A binder at this site has to cover exposed hydrophobic side chains while accommodating the charges and backbone groups around them, since a polar group taken out of water needs a new partner. The target is an Lrp/AsnC ligand binding domain-containing protein from Rhodobacterales, and the binder is a nanobody. Structures and changes in binding all come from computational prediction, with nothing measured at the bench.

Target sequence: MSTCVFIQIRCKPGTTYRVAEEIALRELHSELYSTSGDFDLLMKVYIPGGEDVGKYINDRLLDIDGIERSLTTMTYKVF

Starting nanobody: DVQLVESGGGLVQPGGSLRLSCAYSGSTSSVKAVDWYRQAPGKERELVAGIIWKGGGEADSTNYADSVKGRFTISRDSAKNTVYLQMNSLKPEDTAVYYCNARTVLGLELDSYWGQGTQVTVSS

Computed backbone of the complex, before any changes:
């Protein structure tokens, strides 16, 4: 069973396009949007069952140049 | 939180060398990567070099901008909570304020922190 999470990403100045392209190249997301506000991108990710969510995300984002901050929001129930 | 202090900048002749230091403090166990950036007058801040902790006895992952490859070397001493940038064969084009940026992992949150910068001037 997979777990759905939402990840808000704030990019360093001038990097949002590159970060989005790298996310797409690595096929990390099910959905990826540019957003207004304090974050630049919103990403929906399905995480394989049995994975440590924090480790799974961090291993795949830490080496993408241009990310200033990311916040992962867990989901538990679909209504 | 993580605080960063850069040092080692200065004035040097073309062909010379400098070693920059980035000392980090605070929540140091959360630091997983450090990058060096530079910003010349009138230009955007650009990535120069980066180092990522691999853990588990693996060698750290390093990367360099094409413009500095072969001349600059990034390294770390985790016992001293310090990352170094050895800059050799310096050129006038390397003149900039150099900033270090620490990337941290804490739970489900990635974050980054900047130092105040150190000036490097390569006079022709």
């Amino acid at each position: 069973m997979s777990t759905c999470v939402f990840i808000q990403i704030r990019c360093k100045p001038g990097t949002t396009y590159r970060v989005a392209e790298e996310i797409a190249l690595r096929e990390l997301h099910s959905e990826l949007y540019s957003t207004s506000g304090d974050f630049d991108l919103l990403m929906k990710v399905y995480i394989p069952g049995g994975e440590d969510v924090g480790k799974y995300i961090n291993d795949r984002l830490l080496d993408i140049d241009g990310i200033e901050r990311s916040l992962t929001t867990m989901t538990y129930k679909v209504f | 939180d993580v605080q960063l202090v850069e040092s080692g900048g200065g004035l040097v002749q073309p062909g010379g060398s400098l070693r920059l230091s980035c000392a980090y403090s605070g929540s140091t166990s959360s630091v997983k990567a450090v990058d060096w950036y530079r910003q010349a007058p009138g230009k955007e801040r650009e990535l120069v070099a980066g180092i990522i902790w691999k853990g588990g006895g693996e060698a750290d992952s390093t990367n360099y901008a094409d413009s500095v490859k072969g001349r600059f070397t990034i390294s770390r001493d985790s016992a001293k909570n310090t990352v170094y940038l050895q800059m050799n064969s310096l050129k006038p084009e390397d003149t900039a304020v150099y900033y270090c940026n620490a990337r941290t992992v804490l739970g489900l949150e990635l974050d980054s922190y900047w130092g105040q910068g150190t000036q490097v001037t390569v006079s022709s």

Residues are numbered sequentially along each chain, not by an antibody scheme. The target presents a helix bearing Asn58, Leu61, Leu62 and Asp63, a loop bearing Asp65, and a strand running from Glu68 to Met74. The nanobody's CDR3 lies along that strand, hydrogen bonding to its backbone, while CDR1 and CDR2 reach Leu62. Each candidate is made from, and compared with, the best design so far, called the incumbent.

The first candidate, V105K, is predicted to diminish binding sharply. In the starting design, Val105 of CDR3 rests against the target's Asn58. The lysine variant yields no reliable pose, so its contacts cannot be read, but a long, charged side chain may be hard to fit so close to the helix.

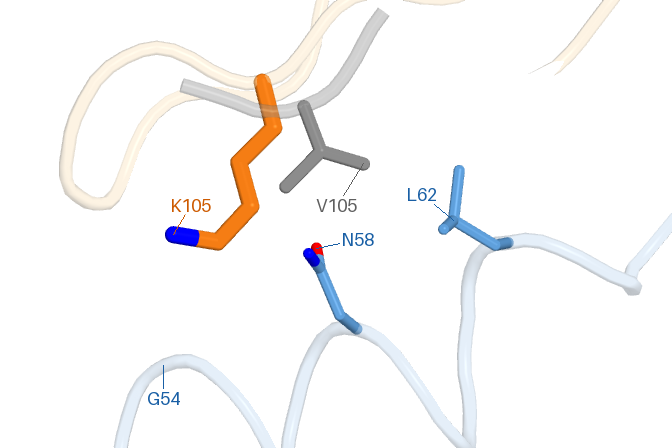
V105K is shown near the target's Gly54, Asn58 and Leu62, with the old side chain gray, the new one orange and target residues blue. These views use one predicted model apiece and draw its polar contacts as dashes; the text counts only contacts that most of the models share.

L108Q is predicted to diminish binding. The binder's Leu108, also in CDR3, touches the target's Val53 and Met74 and pairs its backbone with Thr72. The glutamine variant cannot be placed with confidence. Its polar amide is probably a poor substitute for leucine among those hydrophobic neighbours.

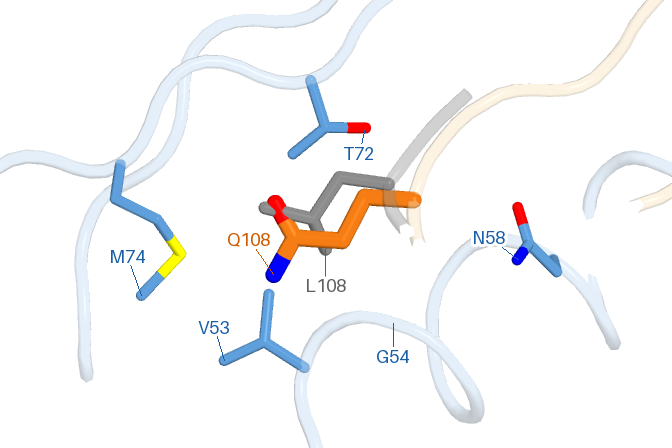
L108Q is shown with the target's Val53, Thr72 and Met74.

With K32Y+L110G, predicted binding diminishes greatly. Lys32 of CDR1 leans on the target's Leu62, while Leu110 of CDR3 covers Leu61 and Leu62 and shares a backbone hydrogen bond with Ser70. No trustworthy complex emerges. Glycine removes a hydrophobic side chain and loosens the backbone, which could be costly, but the tyrosine may also contribute.

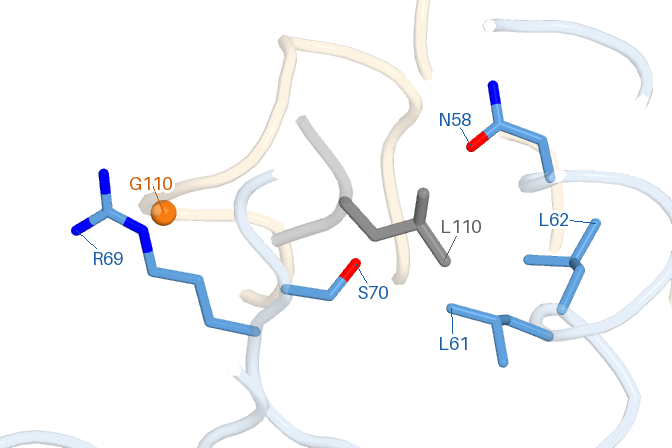
L110G, laid onto the earlier design's pose, is shown with the target's Leu61, Leu62 and Ser70.

L108V is expected to diminish binding. Valine keeps a backbone hydrogen bond to the target's Thr72 and touches Val53, Gly54 and Thr72, but it no longer meets Met74. The framework's Leu47 also loses contact with the target's Asp65. Hydrophobicity alone seems insufficient at position 108, where leucine's extra reach may matter.

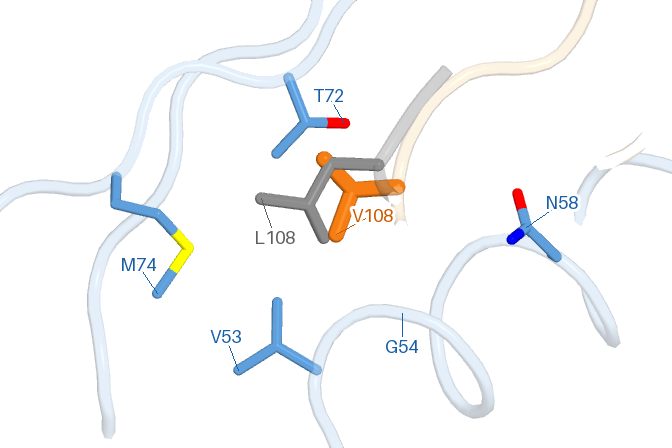
L108V is shown among the target's Val53, Gly54, Thr72 and Met74.

Next comes R103K+L110E, which is predicted to diminish binding severely. Arg103 of CDR3 lies against the target's Leu62 and hydrogen bonds to its backbone, and the binder's Leu110 covers Leu61 and Leu62. The variant's pose is too uncertain to interpret. A carboxylate against these leucines would be expensive to strip of water, although its effect cannot be separated from the lysine's.

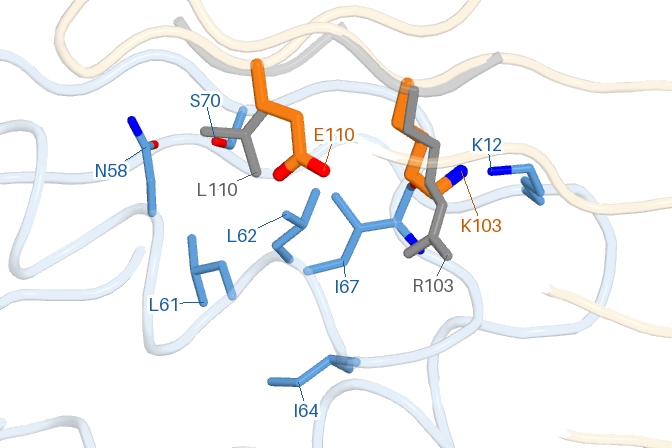
R103K+L110E, laid onto the earlier design's pose, is shown with target residues including Lys12, Leu61, Leu62 and Ser70.

I52R+L106T is predicted to boost binding. In CDR2, Ile52 touches the target's Leu62 and Asp63, whereas its arginine replacement hydrogen bonds to the Leu62 backbone. Position 106 in CDR3 has no persistent target contact as leucine or threonine. Elsewhere, the binder's Tyr37 gains a hydrogen bond to the backbone of the target's Asp65, and its Lys54 gains one to that of Asp59. A positive side chain plausibly suits this acidic stretch, but neither mutation is tested alone. Both are carried forward in the new incumbent.

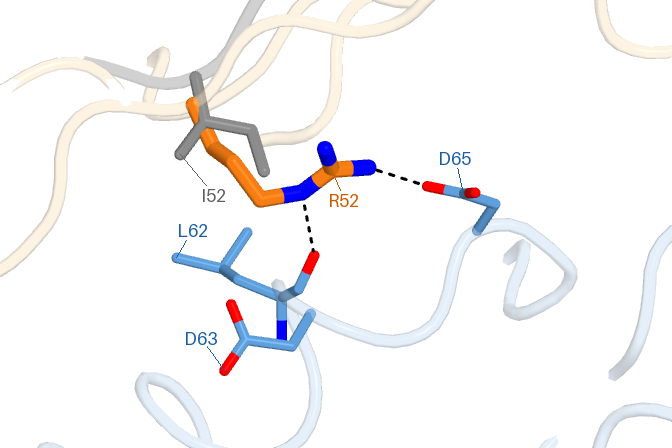
I52R is shown beside the target's Leu62, Asp63 and Asp65.

For R103S+L110R, the prediction is diminished binding. The incumbent's Arg103 hydrogen bonds to the backbone of the target's Leu62 and Ile64, though it sits near the like charge of Lys12. Serine makes no lasting contact. Arg110 keeps the backbone pairing with the target's Ser70, touches Leu62 and Ile67, and hydrogen bonds to the Leu61 and Leu62 backbone. Meanwhile, the binder's Gly107 loses its hydrogen bond to Asn58, and its Val105 leaves Leu62. The new polar contacts apparently fail to make up for what the pair gives away.

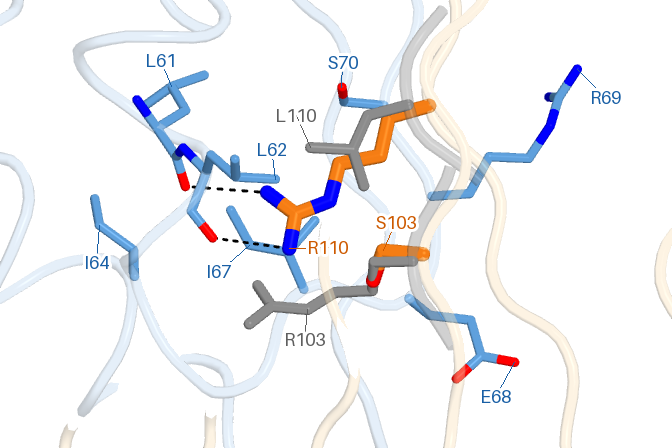
R103S+L110R is shown with target residues including Leu61, Leu62, Ile67 and Ser70.

R103L is predicted to boost binding and becomes the incumbent. Leucine gives up arginine's hydrogen bonds to the target backbone and simply rests on Leu62, removing a positive charge from beside the target's Lys12. The gain comes even though the binder's Tyr37 loses its bond to Asp65 and its Leu110 loses contact with Leu61. Relief of repulsion, together with a good hydrophobic fit, probably outweighs those losses.

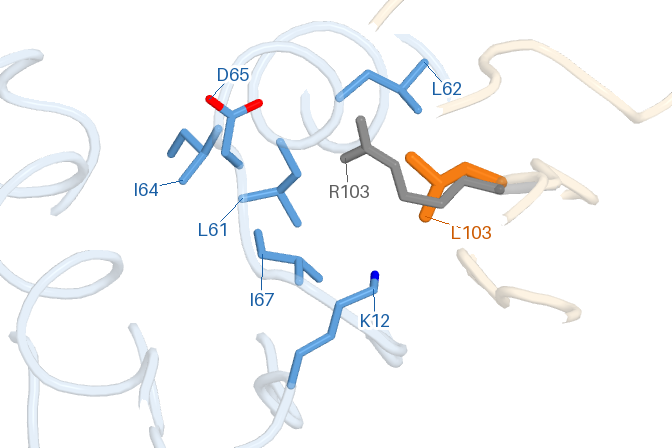
R103L is shown with the target's Lys12, Leu62 and Ile64.

Shortening that residue with L103V diminishes predicted binding. Valine still touches the target's Leu62, and the binder's Leu110 regains Leu61. However, the binder's Arg52 loses the salt bridge it makes to Asp65 in the incumbent, and its Val105 comes away from Leu62. Since valine is just as uncharged as leucine, side-chain shape seems to matter too, perhaps through its effect on neighbouring contacts.

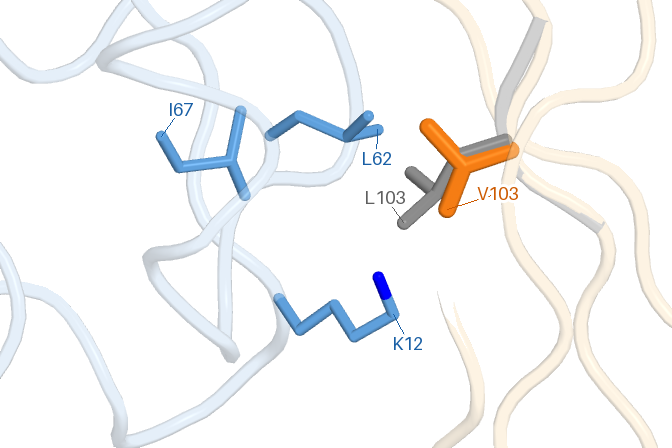
L103V is shown with the target's Lys12, Leu62 and Ile67.

R52D is predicted to diminish binding by a wide margin. The binder's Arg52 lies against the target's Leu62, hydrogen bonds to its backbone and forms the salt bridge with Asp65. Aspartate does none of this and only grazes Asp63. The binder's Ser112 gains a hydrogen bond to Glu68, while its Val105 loses Leu62. The likely problem is a short, negative side chain facing an already acidic surface.

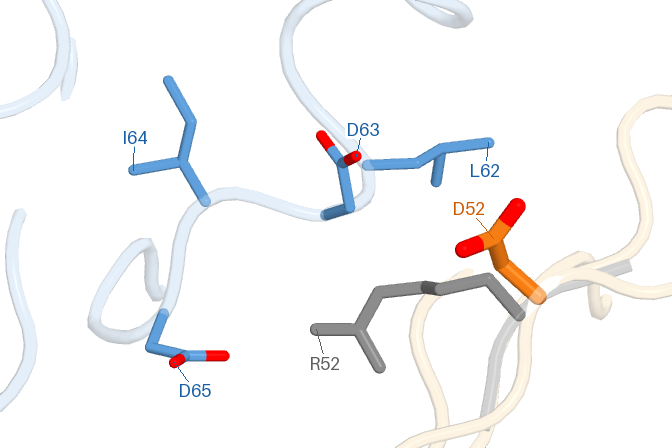
R52D is shown facing the target's Leu62, Asp63 and Asp65.

L108A also is expected to diminish binding. In the incumbent, the binder's Leu108 touches the target's Thr72 and Met74. Alanine retains contact and a backbone hydrogen bond with Thr72 but, like valine, misses Met74. This supports the inference that the position needs a hydrophobic side chain of sufficient length.

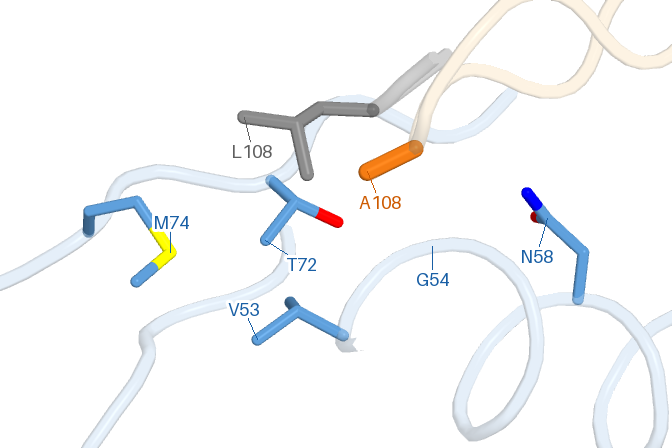
L108A is shown with the target's Val53, Thr72 and Met74.

A33R brings a predicted boost in binding. Ala33 of CDR1 only brushes the target's Leu62, whereas arginine lies along it, hydrogen bonds to its backbone and forms a salt bridge with Asp65. The binder's Arg52 gives up those polar contacts and instead pairs with Asp63, and the binder's Asp35 is no longer close to the like charge of Asp65. The benefit probably comes from each of these target aspartates now having its own arginine. This candidate is the new incumbent.

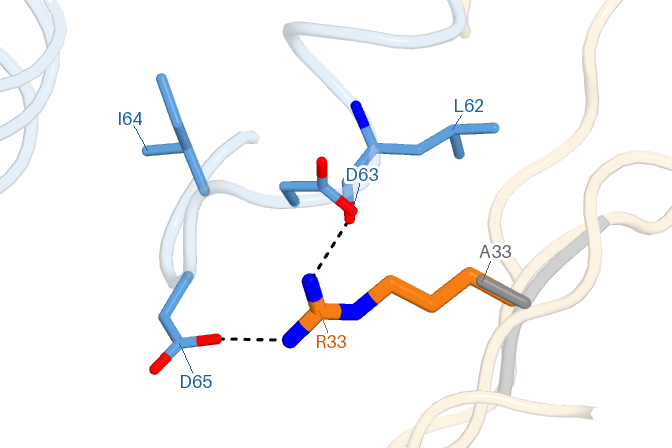
A33R is shown beside the target's Leu62, Asp63 and Asp65.

R33Y is predicted to diminish binding drastically. The binder loses the arginine that links the target's Leu62 backbone and Asp65, and no dependable pose is found. Tyrosine cannot form the salt bridge. Because alanine here still allowed a defined complex, the rigid, bulky ring may also be difficult to accommodate.

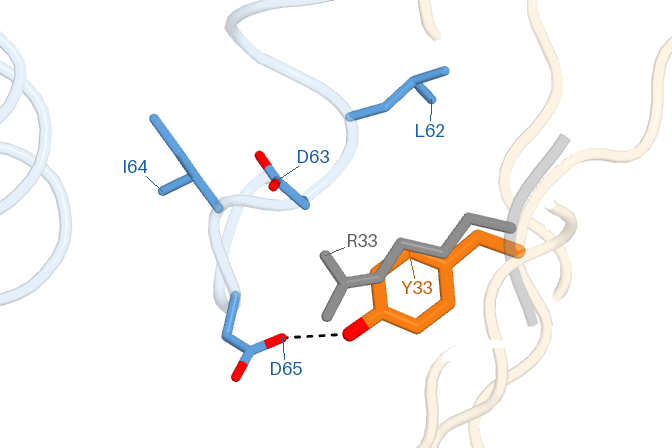
R33Y is shown with the target's Leu62, Asp63 and Asp65.

W53L leaves predicted binding essentially unchanged. Neither tryptophan nor leucine at this CDR2 position keeps in contact with the target. The neighbouring Lys54 of the binder loses its contacts with the target's Asp59 at no evident cost, suggesting that they are dispensable. The incumbent stays, with Trp53.

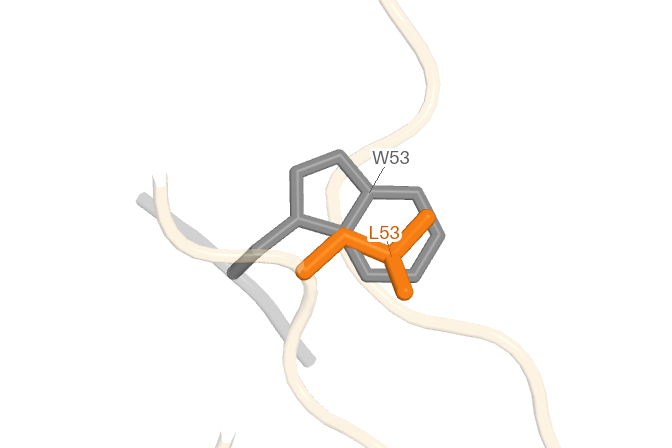
W53L is shown with no target residue close enough to be drawn.

V105A is predicted to boost binding and is carried forward. The binder's Val105 touches the target's Asn58 and Leu62, while alanine touches only Asn58. Nearby, the binder's Leu110 trades a packing contact with Ser70 for an additional backbone hydrogen bond to it. The contacts do not fully explain the gain. A smaller residue may let CDR3 settle against the target, which would also fit the earlier result with lysine.

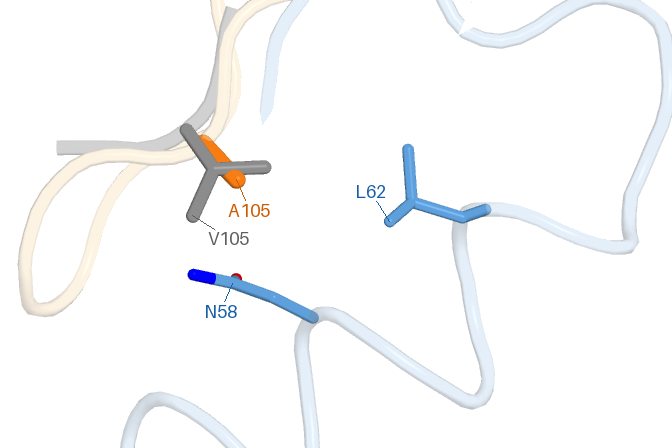
V105A is shown with the target's Asn58 and Leu62.

L110Y is expected to diminish binding steeply. The binder's Leu110 touches the target's Asn58, Leu61 and Leu62. Tyrosine keeps these contacts and the backbone pairing with Ser70, and even adds a hydrogen bond to Asn58. Yet the binder's Ala105 and Gly107 both lose their hold on Asn58. The larger ring may crowd the neighbouring loop away from the helix, so a residue that gains contacts can still cost the interface as a whole.

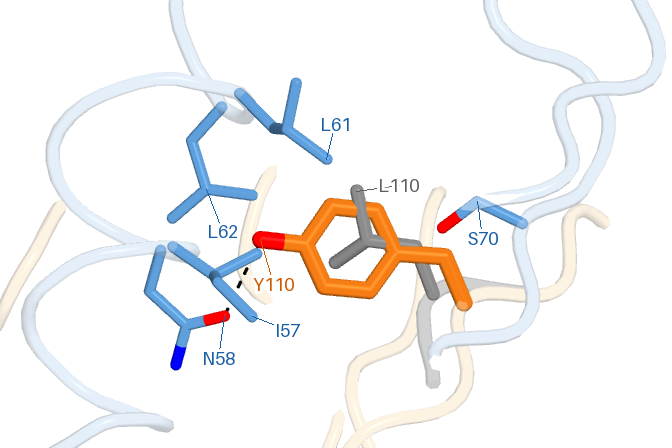
L110Y is shown among the target's Asn58, Leu61, Leu62 and Ser70.

The best design overall carries A33R+I52R+R103L+V105A+L106T. It is predicted to bind far better than the starting nanobody, and its modelled interface is confident.

Final nanobody: DVQLVESGGGLVQPGGSLRLSCAYSGSTSSVKRVDWYRQAPGKERELVAGIRWKGGGEADSTNYADSVKGRFTISRDSAKNTVYLQMNSLKPEDTAVYYCNALTATGLELDSYWGQGTQVTVSS

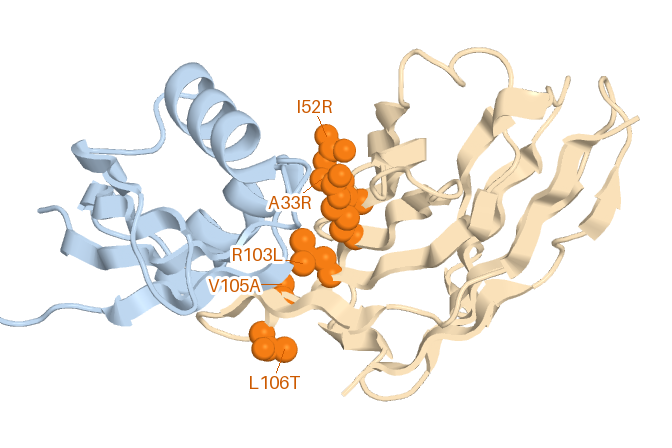
The whole final complex is shown with the target pale blue, the binder pale orange and the side chains that differ from the start as orange spheres.

The predictions favor a binder that pairs its CDR3 backbone with the target's Glu68, Ser70 and Thr72 and sets well-fitted hydrophobic side chains alongside. Leucine is the preferred residue among those tried at binder position 103, against Leu62, at 108, reaching Met74, and at 110, over Leu61 and Leu62. Position 105 does best with a small residue beside Asn58. At the acidic edge, the predictions favor arginines at binder positions 33 and 52, facing Asp65 and Asp63 respectively. The binder's Glu109 and Asp111 form salt bridges with the target's Arg69, though their contribution is untested, and binder position 53 appears to matter little.

The predictions disfavor a negative charge at binder position 52, a positive one at 103 near the target's Lys12, lysine at 105, and tyrosine at 33 or 110. They also argue against shortening the leucines at 103 and 108 or making 108 polar. Glycine and charged residues at 110 look unpromising as well, although each is seen only alongside another mutation.